# Reading a minibinder's interface with a DUF982 domain-containing protein

The surface that the binder covers on its target, a DUF982 domain-containing protein, is mostly helical. Several leucines and an alanine form a nonpolar patch, arginines and glutamates lie around it, and a loop near the start of the chain adds a valine and another leucine.

Target sequence: MVKLDDGVFDPAVKVHSARAGQVQHIGSARKAAEWLLNEWPMKIDTAKARVARKACLEVLEGQRKAAAARKAFREAAEEAGILIDDDSRPPTGTVKRNR

The binder has 86 residues and starts with this sequence: SKVMLHLFIIGFIFAQDIKEELADKGIPIEFTAELPELPNGELVRIELVNTKTGKTYIMEVTSSVPFKDAVKYFRDTSERALRELQ

The predicted pose of the binder on its target:
Amino acid sequence: MVKLDDGVFDPAVKVHSARAGQVQHIGSARKAAEWLLNEWPMKIDTAKARVARKACLEVLEGQRKAAAARKAFREAAEEAGILIDDDSRPPTGTVKRNR
Amino acid sequence: SKVMLHLFIIGFIFAQDIKEELADKGIPIEFTAELPELPNGELVRIELVNTKTGKTYIMEVTSSVPFKDAVKYFRDTSERALRELQ
């Protein structure tokens, strides 16, 4: 029987999806790998995106702990400018006036 | 299946790594990755192409291959692909 481990991130890494302008919660190495392969904002080959992809691969192969992939993915998201990191002060219901 | 979805992701990552490693050497690679469901089971199929020369390399694994063997296959065949696509 094969043991499949998605490599749970605790806590999840929050990123901005340019596709729909939505916040995405990336909760595992499997999800991070899918994101890096399909949702990476400009398909720009960055050093940290490469590191994150390899770390996720090693987790999915059962060779590495999810925490390492989480760290690498968070750093890649920060480099790509899509990381939503702990700043919990979004603008609230602001009314704009042109005067 | 769950196993084949994991293998598809794993194979896709190996293909992307090949593309990026060869791009660092000025070798242009494109690839497709598919997980078709055939009458005889699921297949992960990845085709890499050197777009300058037209040379191709194909990685395939069927649902009959044990997970651990399939992962080893992707690793071993990726090393060969790096040599053959240059």

The binder's first helix supplies most of the contacts, reaching from target L4 across target L57 to target R50. Its second helix meets target V2, L4 and E61.

All structures and changes in binding described here are computed, not measured. Each variant is made from the best design so far, called the reference, and compared with it. Replacements are always in the binder, and target residues are marked as such.

## The first helix and the target's N-terminal loop

Problem: Briefly, what does H6->E + F67->Y do to binding?

Solution: It greatly impairs predicted binding. In the reference, H6 lies against target L4 and R30 and hydrogen-bonds to target D6, while F67 covers target V2 and L4. The variant has no reliable placement. Repulsion between glutamate and target D6 is plausible, but either replacement could be responsible.

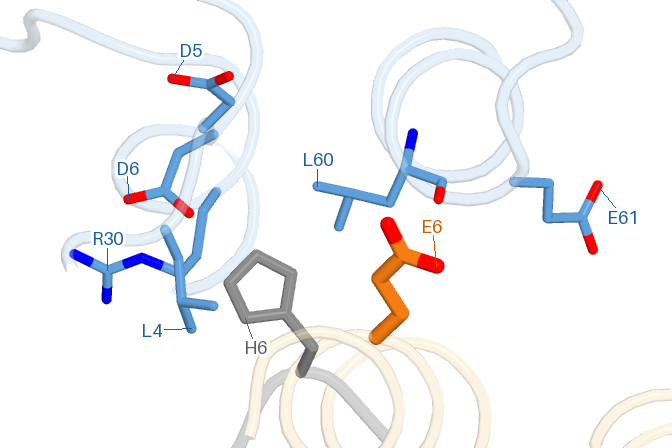
H6->E is shown near target L4, D6 and R30, with the old side chain gray, the new one orange and target residues blue. The close-ups each come from a single predicted structure, whose polar contacts are dashed; the text goes by what most predictions agree on, which may be fewer bonds.

Problem: Is I13->Y + E20->W likely to strengthen binding?

Solution: No, it is predicted to weaken it. I13 sits among target L37, R53 and L57, and E20 forms salt bridges with target R50 and R53. Two bulky rings may fit poorly, and tryptophan cannot replace the charge, but the variant's position is too uncertain to tell.

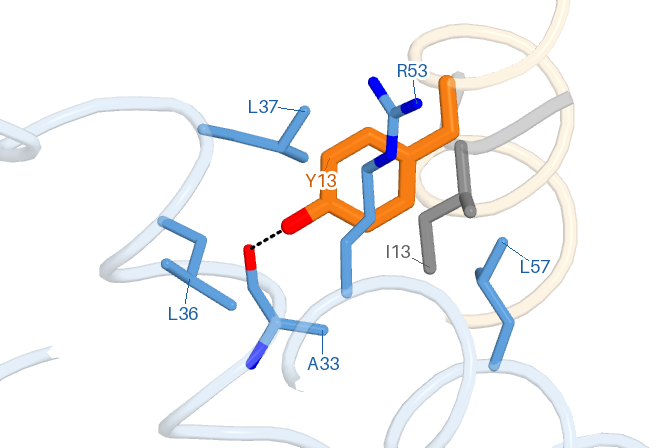
I13->Y is shown with target A33, L37, R53 and L57.

Problem: Indicate whether I13->R raises, lowers or preserves binding.

Solution: It lowers predicted binding sharply. No dependable bound arrangement emerges. We can infer that a charged group suits target L37 and L57 less well than isoleucine does, and that target R53 may repel it.

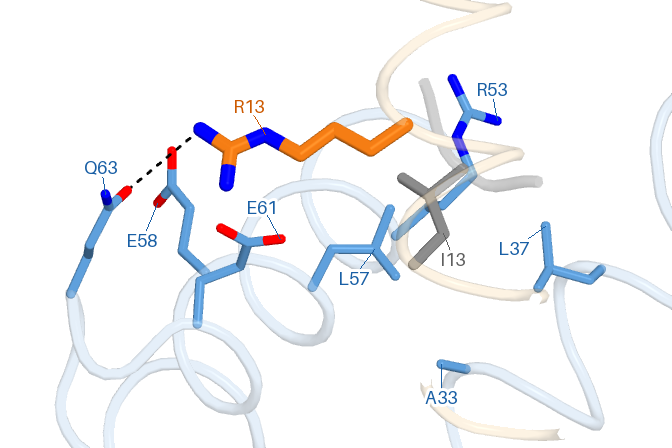
I13->R appears beside target L37, R53, L57 and E61.

Problem: Say whether H6->W + F12->I hurts or helps binding.

Solution: It hurts badly, according to the prediction. Tryptophan may be too large for the place H6 holds between target L4 and R30, and isoleucine removes the ring that touches target L37. Without a trustworthy model of the complex, neither effect can be confirmed.

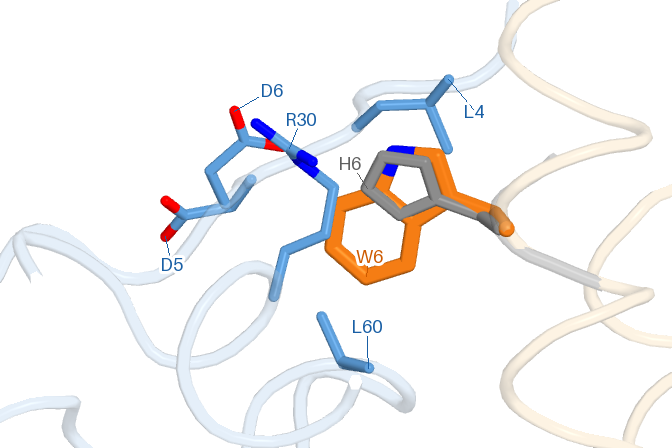
H6->W is laid onto the earlier design's pose, near target L4, D6 and R30.

Problem: Will the target be bound less tightly after F67->M?

Solution: Yes, weaker binding is predicted. F67, on the second helix, rests against target V2 and L4. Methionine is also nonpolar, but its flexible chain may hold this loop less firmly. That remains a guess, because the variant cannot be placed with confidence.

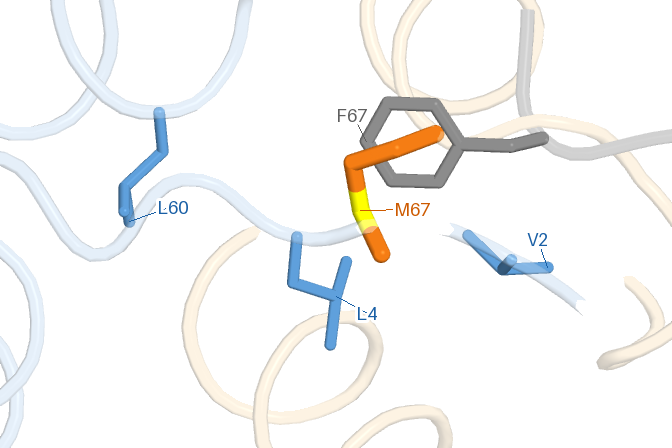
F67->M is drawn with target V2, L4 and L60.

## The middle of the first helix and the leucine patch

Problem: In a word or two, how does F12->Y + I13->E affect binding?

Solution: It severely impairs modelled binding. The new contacts are uncertain. Tyrosine adds a hydroxyl to the ring beside target L37, while glutamate puts a charge where I13 meets target L37 and L57. Stripping water from that charge seems the likelier cost, although the pair does not isolate it.

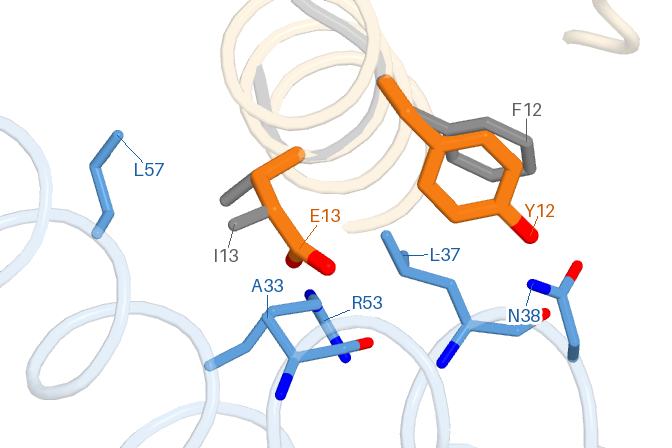
F12->Y + I13->E is superimposed on the earlier design's pose, with target L37, N38, R53 and L57.

Problem: Is F12->Q likely to strengthen binding?

Solution: Yes, a large gain is predicted, and this variant becomes the reference. Glutamine touches target L37 just as phenylalanine does. Elsewhere, I13 loses contact with target L37, and E20 stops packing against target D45 and R50. These contacts do not explain the gain; perhaps a smaller, polar side chain lets the helix settle better.

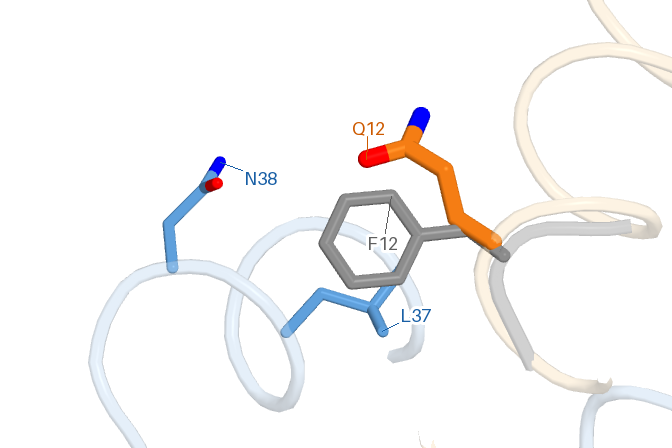
F12->Q appears next to target L37 and N38.

Problem: Does I13->Q raise, lower or preserve binding?

Solution: It lowers computed binding greatly. Isoleucine now lies against target R53 and L57. Glutamine touches target L37 and R53 instead, hydrogen-bonding to that arginine and to the backbone of target A33. Those bonds probably fail to repay the cost of taking an amide out of water.

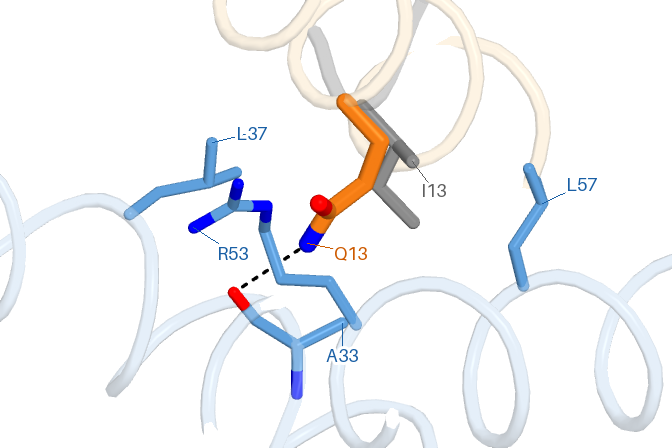
I13->Q is shown among target A33, L37, R53 and L57.

Problem: Does I10->Y + D17->Q help or hurt binding?

Solution: It is predicted to hurt a great deal. I10 contacts target L57 and L60; tyrosine keeps only the former and hydrogen-bonds to target E61. Glutamine gives up D17's salt bridge to target R53, and I13 takes over from Q16 in touching target L37. Lost packing, lost charge pairing or both may be responsible.

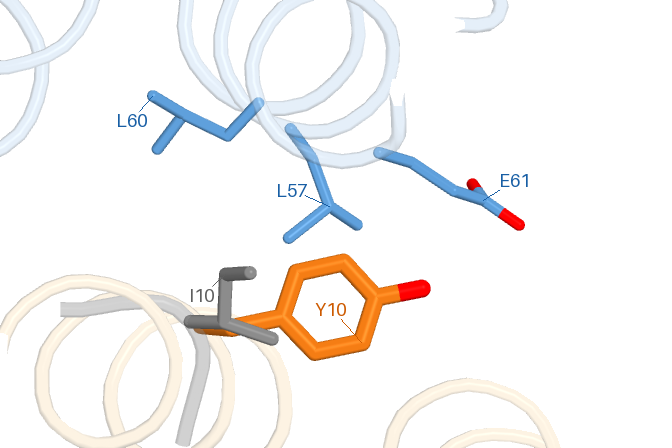
I10->Y is drawn beside target L57, L60 and E61.

Problem: Will the target be held less tightly after I13->L + F14->R?

Solution: No, more tightly in the prediction, and both replacements pass into the reference. Leucine keeps the contacts with target R53 and L57 and adds target A33 and L37. Arginine still lies against target L57 and also forms a salt bridge with target E61. Leucine's different branching and arginine's long, charge-tipped chain may both contribute.

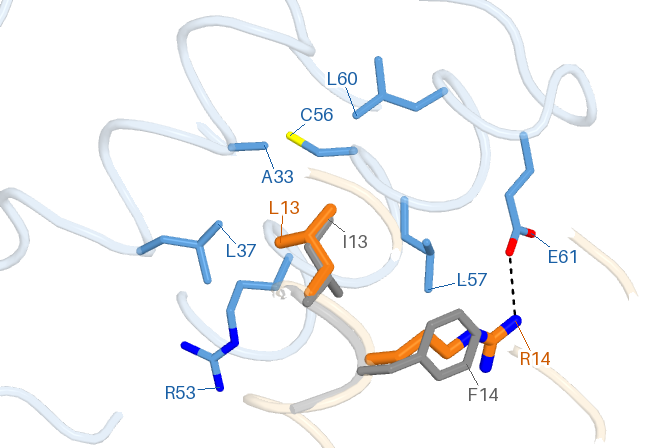
I13->L + F14->R is shown with target A33, L37, R53, L57 and E61.

Problem: Briefly, what follows for binding from L13->T + D24->E?

Solution: Predicted binding is impaired. Threonine reaches target R53 and L57 but misses target A33 and L37, whereas glutamate preserves D24's salt bridge to target R50. The smaller, more polar residue at position 13 is therefore the likelier cause.

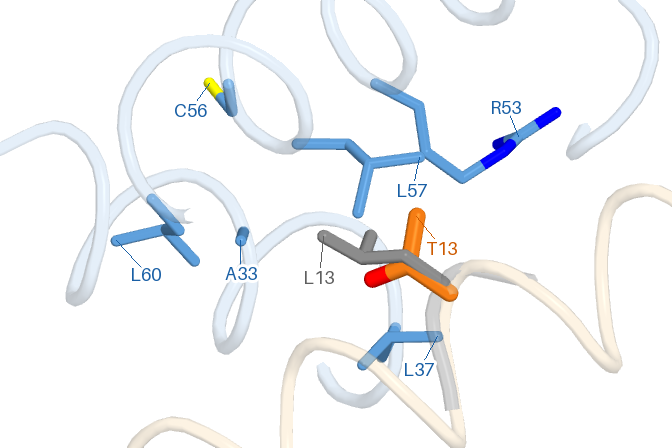
L13->T appears among target A33, L37, R53 and L57.

## Along the first helix, from end to end

Problem: Should we expect K2->H to strengthen binding?

Solution: No, it is predicted to be about neutral, so the reference stays. K2, at the start of the helix, leans on target L4, which histidine only grazes. This peripheral contact appears to matter little.

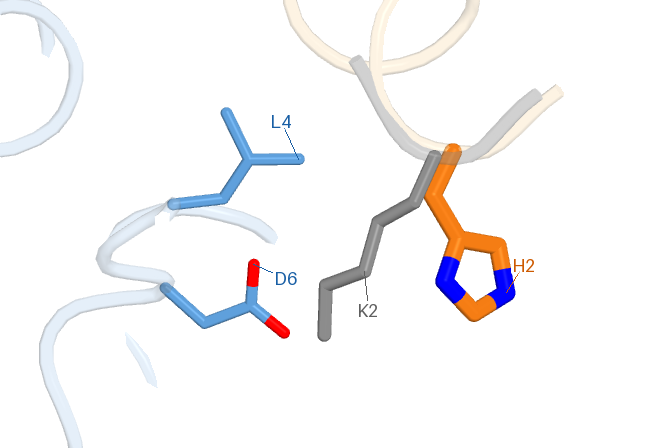
K2->H is drawn near target L4 and D6.

Problem: Indicate whether L13->Q raises, lowers or preserves binding.

Solution: It lowers predicted binding steeply. Glutamine retains leucine's contacts with target A33, L37, R53 and L57, and adds hydrogen bonds to target R53 and the backbone of target A33. I10 also reaches target E61. The contacts alone would suggest a gain, so burying a polar group is again the probable cost.

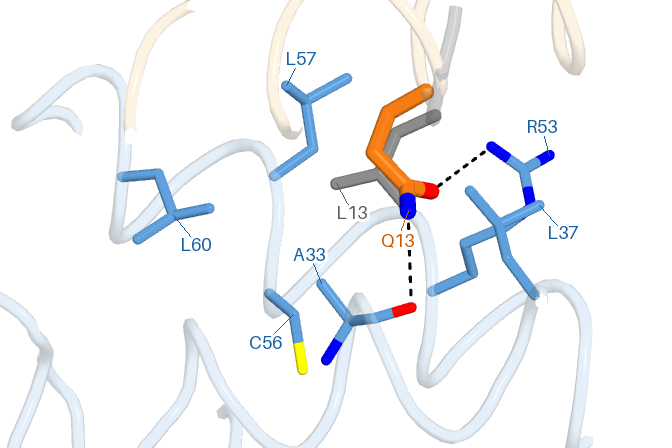
L13->Q is shown amid target A33, L37, R53 and L57.

Problem: Say whether L5->Y + D17->Q hurts or helps binding.

Solution: It helps predicted binding, and the pair is carried forward. L5 has no lasting contact, whereas tyrosine lies against target R30 and E34 and hydrogen-bonds to the latter. In this reference D17 only brushes target K54 and L57, as does glutamine, so the replacement no longer sacrifices a salt bridge there. Elsewhere, H6 gains a hydrogen bond to the backbone of target L60, I9 leaves target R30, and E20 loses its salt bridge to target R50. Neither replacement can take sole credit.

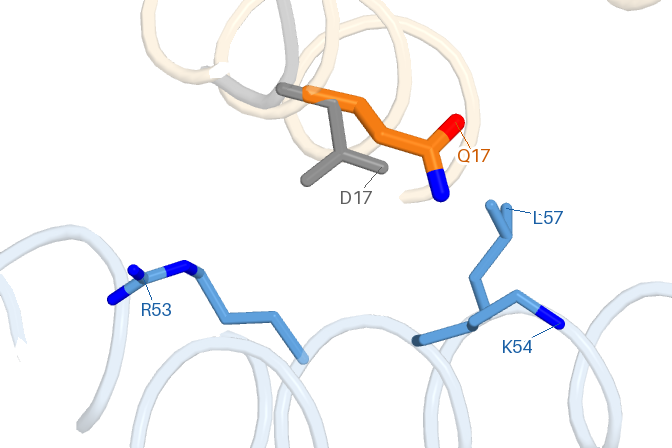
D17->Q appears with target R53, K54 and L57.

Problem: Will the target be bound less tightly after Y5->K + D24->Y?

Solution: No, about equally tightly by prediction, and the reference is kept. Neither new residue holds a steady contact, so Y5's interactions with target R30 and E34 and D24's salt bridge to target R50 disappear. H6 gains a hydrogen bond to the backbone of target D5. The lost contacts may be dispensable or offset, a further reason for caution in crediting Y5.

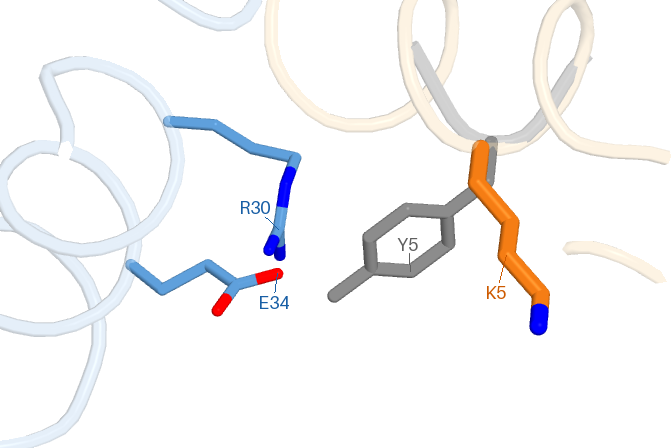
Y5->K is shown beside target R30 and E34.

Problem: In short, what does E20->K do to binding?

Solution: It has essentially no predicted effect and is not adopted. Glutamate touches target R50 and pairs with target R53, but also sits near the negative charge of target D45. Lysine contacts that aspartate instead. With both charges nearby, attraction and repulsion may balance either way.

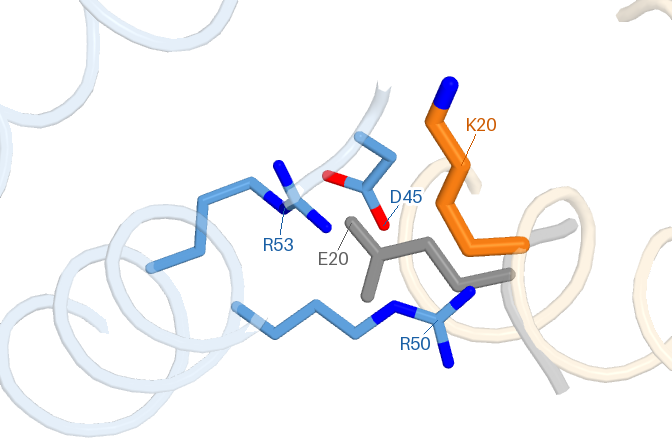
E20->K is drawn with target D45, R50 and R53.

## The second helix and its neighbours

Problem: Is Q16->W + F67->L likely to strengthen binding?

Solution: No, computed binding is about the same, and the reference stands. Tryptophan keeps Q16's contact with target R53, while leucine keeps target V2 and L4 and adds target K3. I9 gains target L37, L13 gains target C56, and E20 pairs again with target R50, all without evident benefit. Branched leucine may suit the loop better than methionine does, though the two occur in different backgrounds.

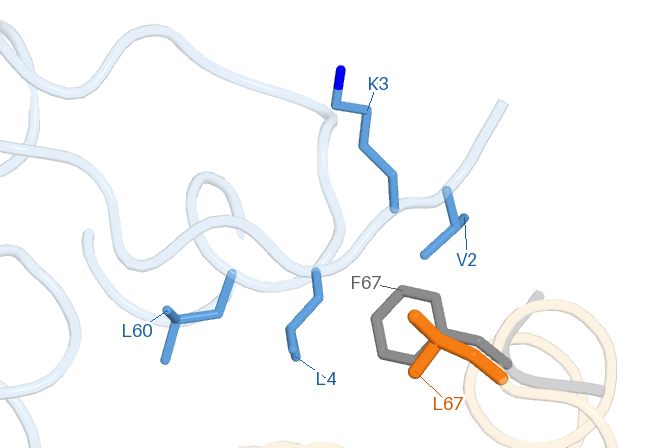
F67->L appears near target V2, K3, L4 and L60.

Problem: Does V3->E + V71->Y raise, lower or preserve binding?

Solution: It lowers predicted binding. V3 touches target V2 and L4, but glutamate keeps only the leucine. Tyrosine retains V71's contact with target E61 and hydrogen-bonds to the backbone of target L60. Meanwhile K68 meets target V2, and I9 leaves target L60. A charge beside nonpolar loop residues, or a ring that shifts the helices, could account for the loss.

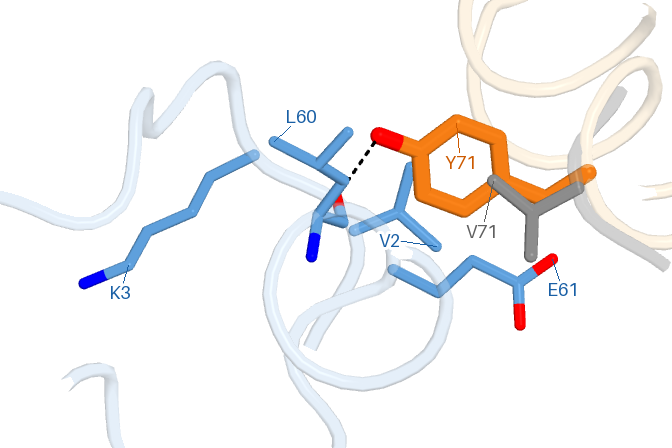
V71->Y is shown with target V2, K3, L60 and E61.

## The interface as a whole

The best design carries L5->Y + F12->Q + I13->L + F14->R + D17->Q. It is predicted to bind far better than the start, and its interface is modelled with confidence.

Its sequence is: SKVMYHLFIIGQLRAQQIKEELADKGIPIEFTAELPELPNGELVRIELVNTKTGKTYIMEVTSSVPFKDAVKYFRDTSERALRELQ

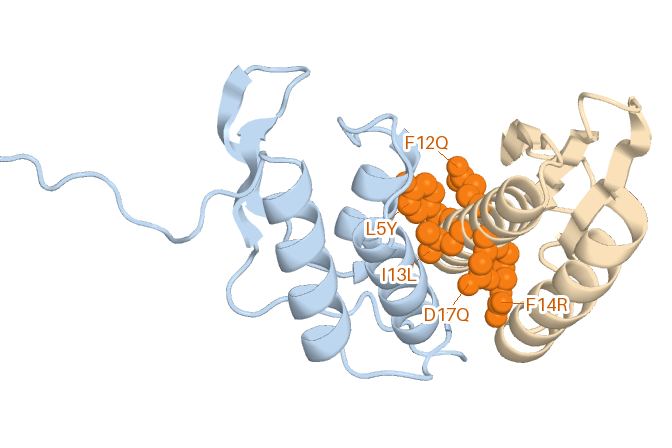
The whole final complex is shown with the target pale blue, the binder pale orange and the side chains that differ from the start as orange spheres.

What, then, does this target want? The predictions favor an aliphatic centre, with L13 against target A33, L37, R53 and L57, and I10 against target L57 and L60. Beside it they strongly prefer glutamine to phenylalanine at position 12. Arginine at 14, pairing with target E61, and tyrosine at 5 with glutamine at 17 belong to favored pairs whose separate shares are unknown.

At the target's N-terminal loop, the predictions support keeping V3, H6 and F67, with V71 nearby, though most of that evidence comes from paired replacements and leucine appears acceptable at 67. Positions 2, 5, 16, 20 and 24 seem tolerant of change.

Above all, the predictions advise against a charged or polar side chain at position 13, even one that forms new hydrogen bonds. They favor nonpolar packing at that spot, with polar groups placed around it.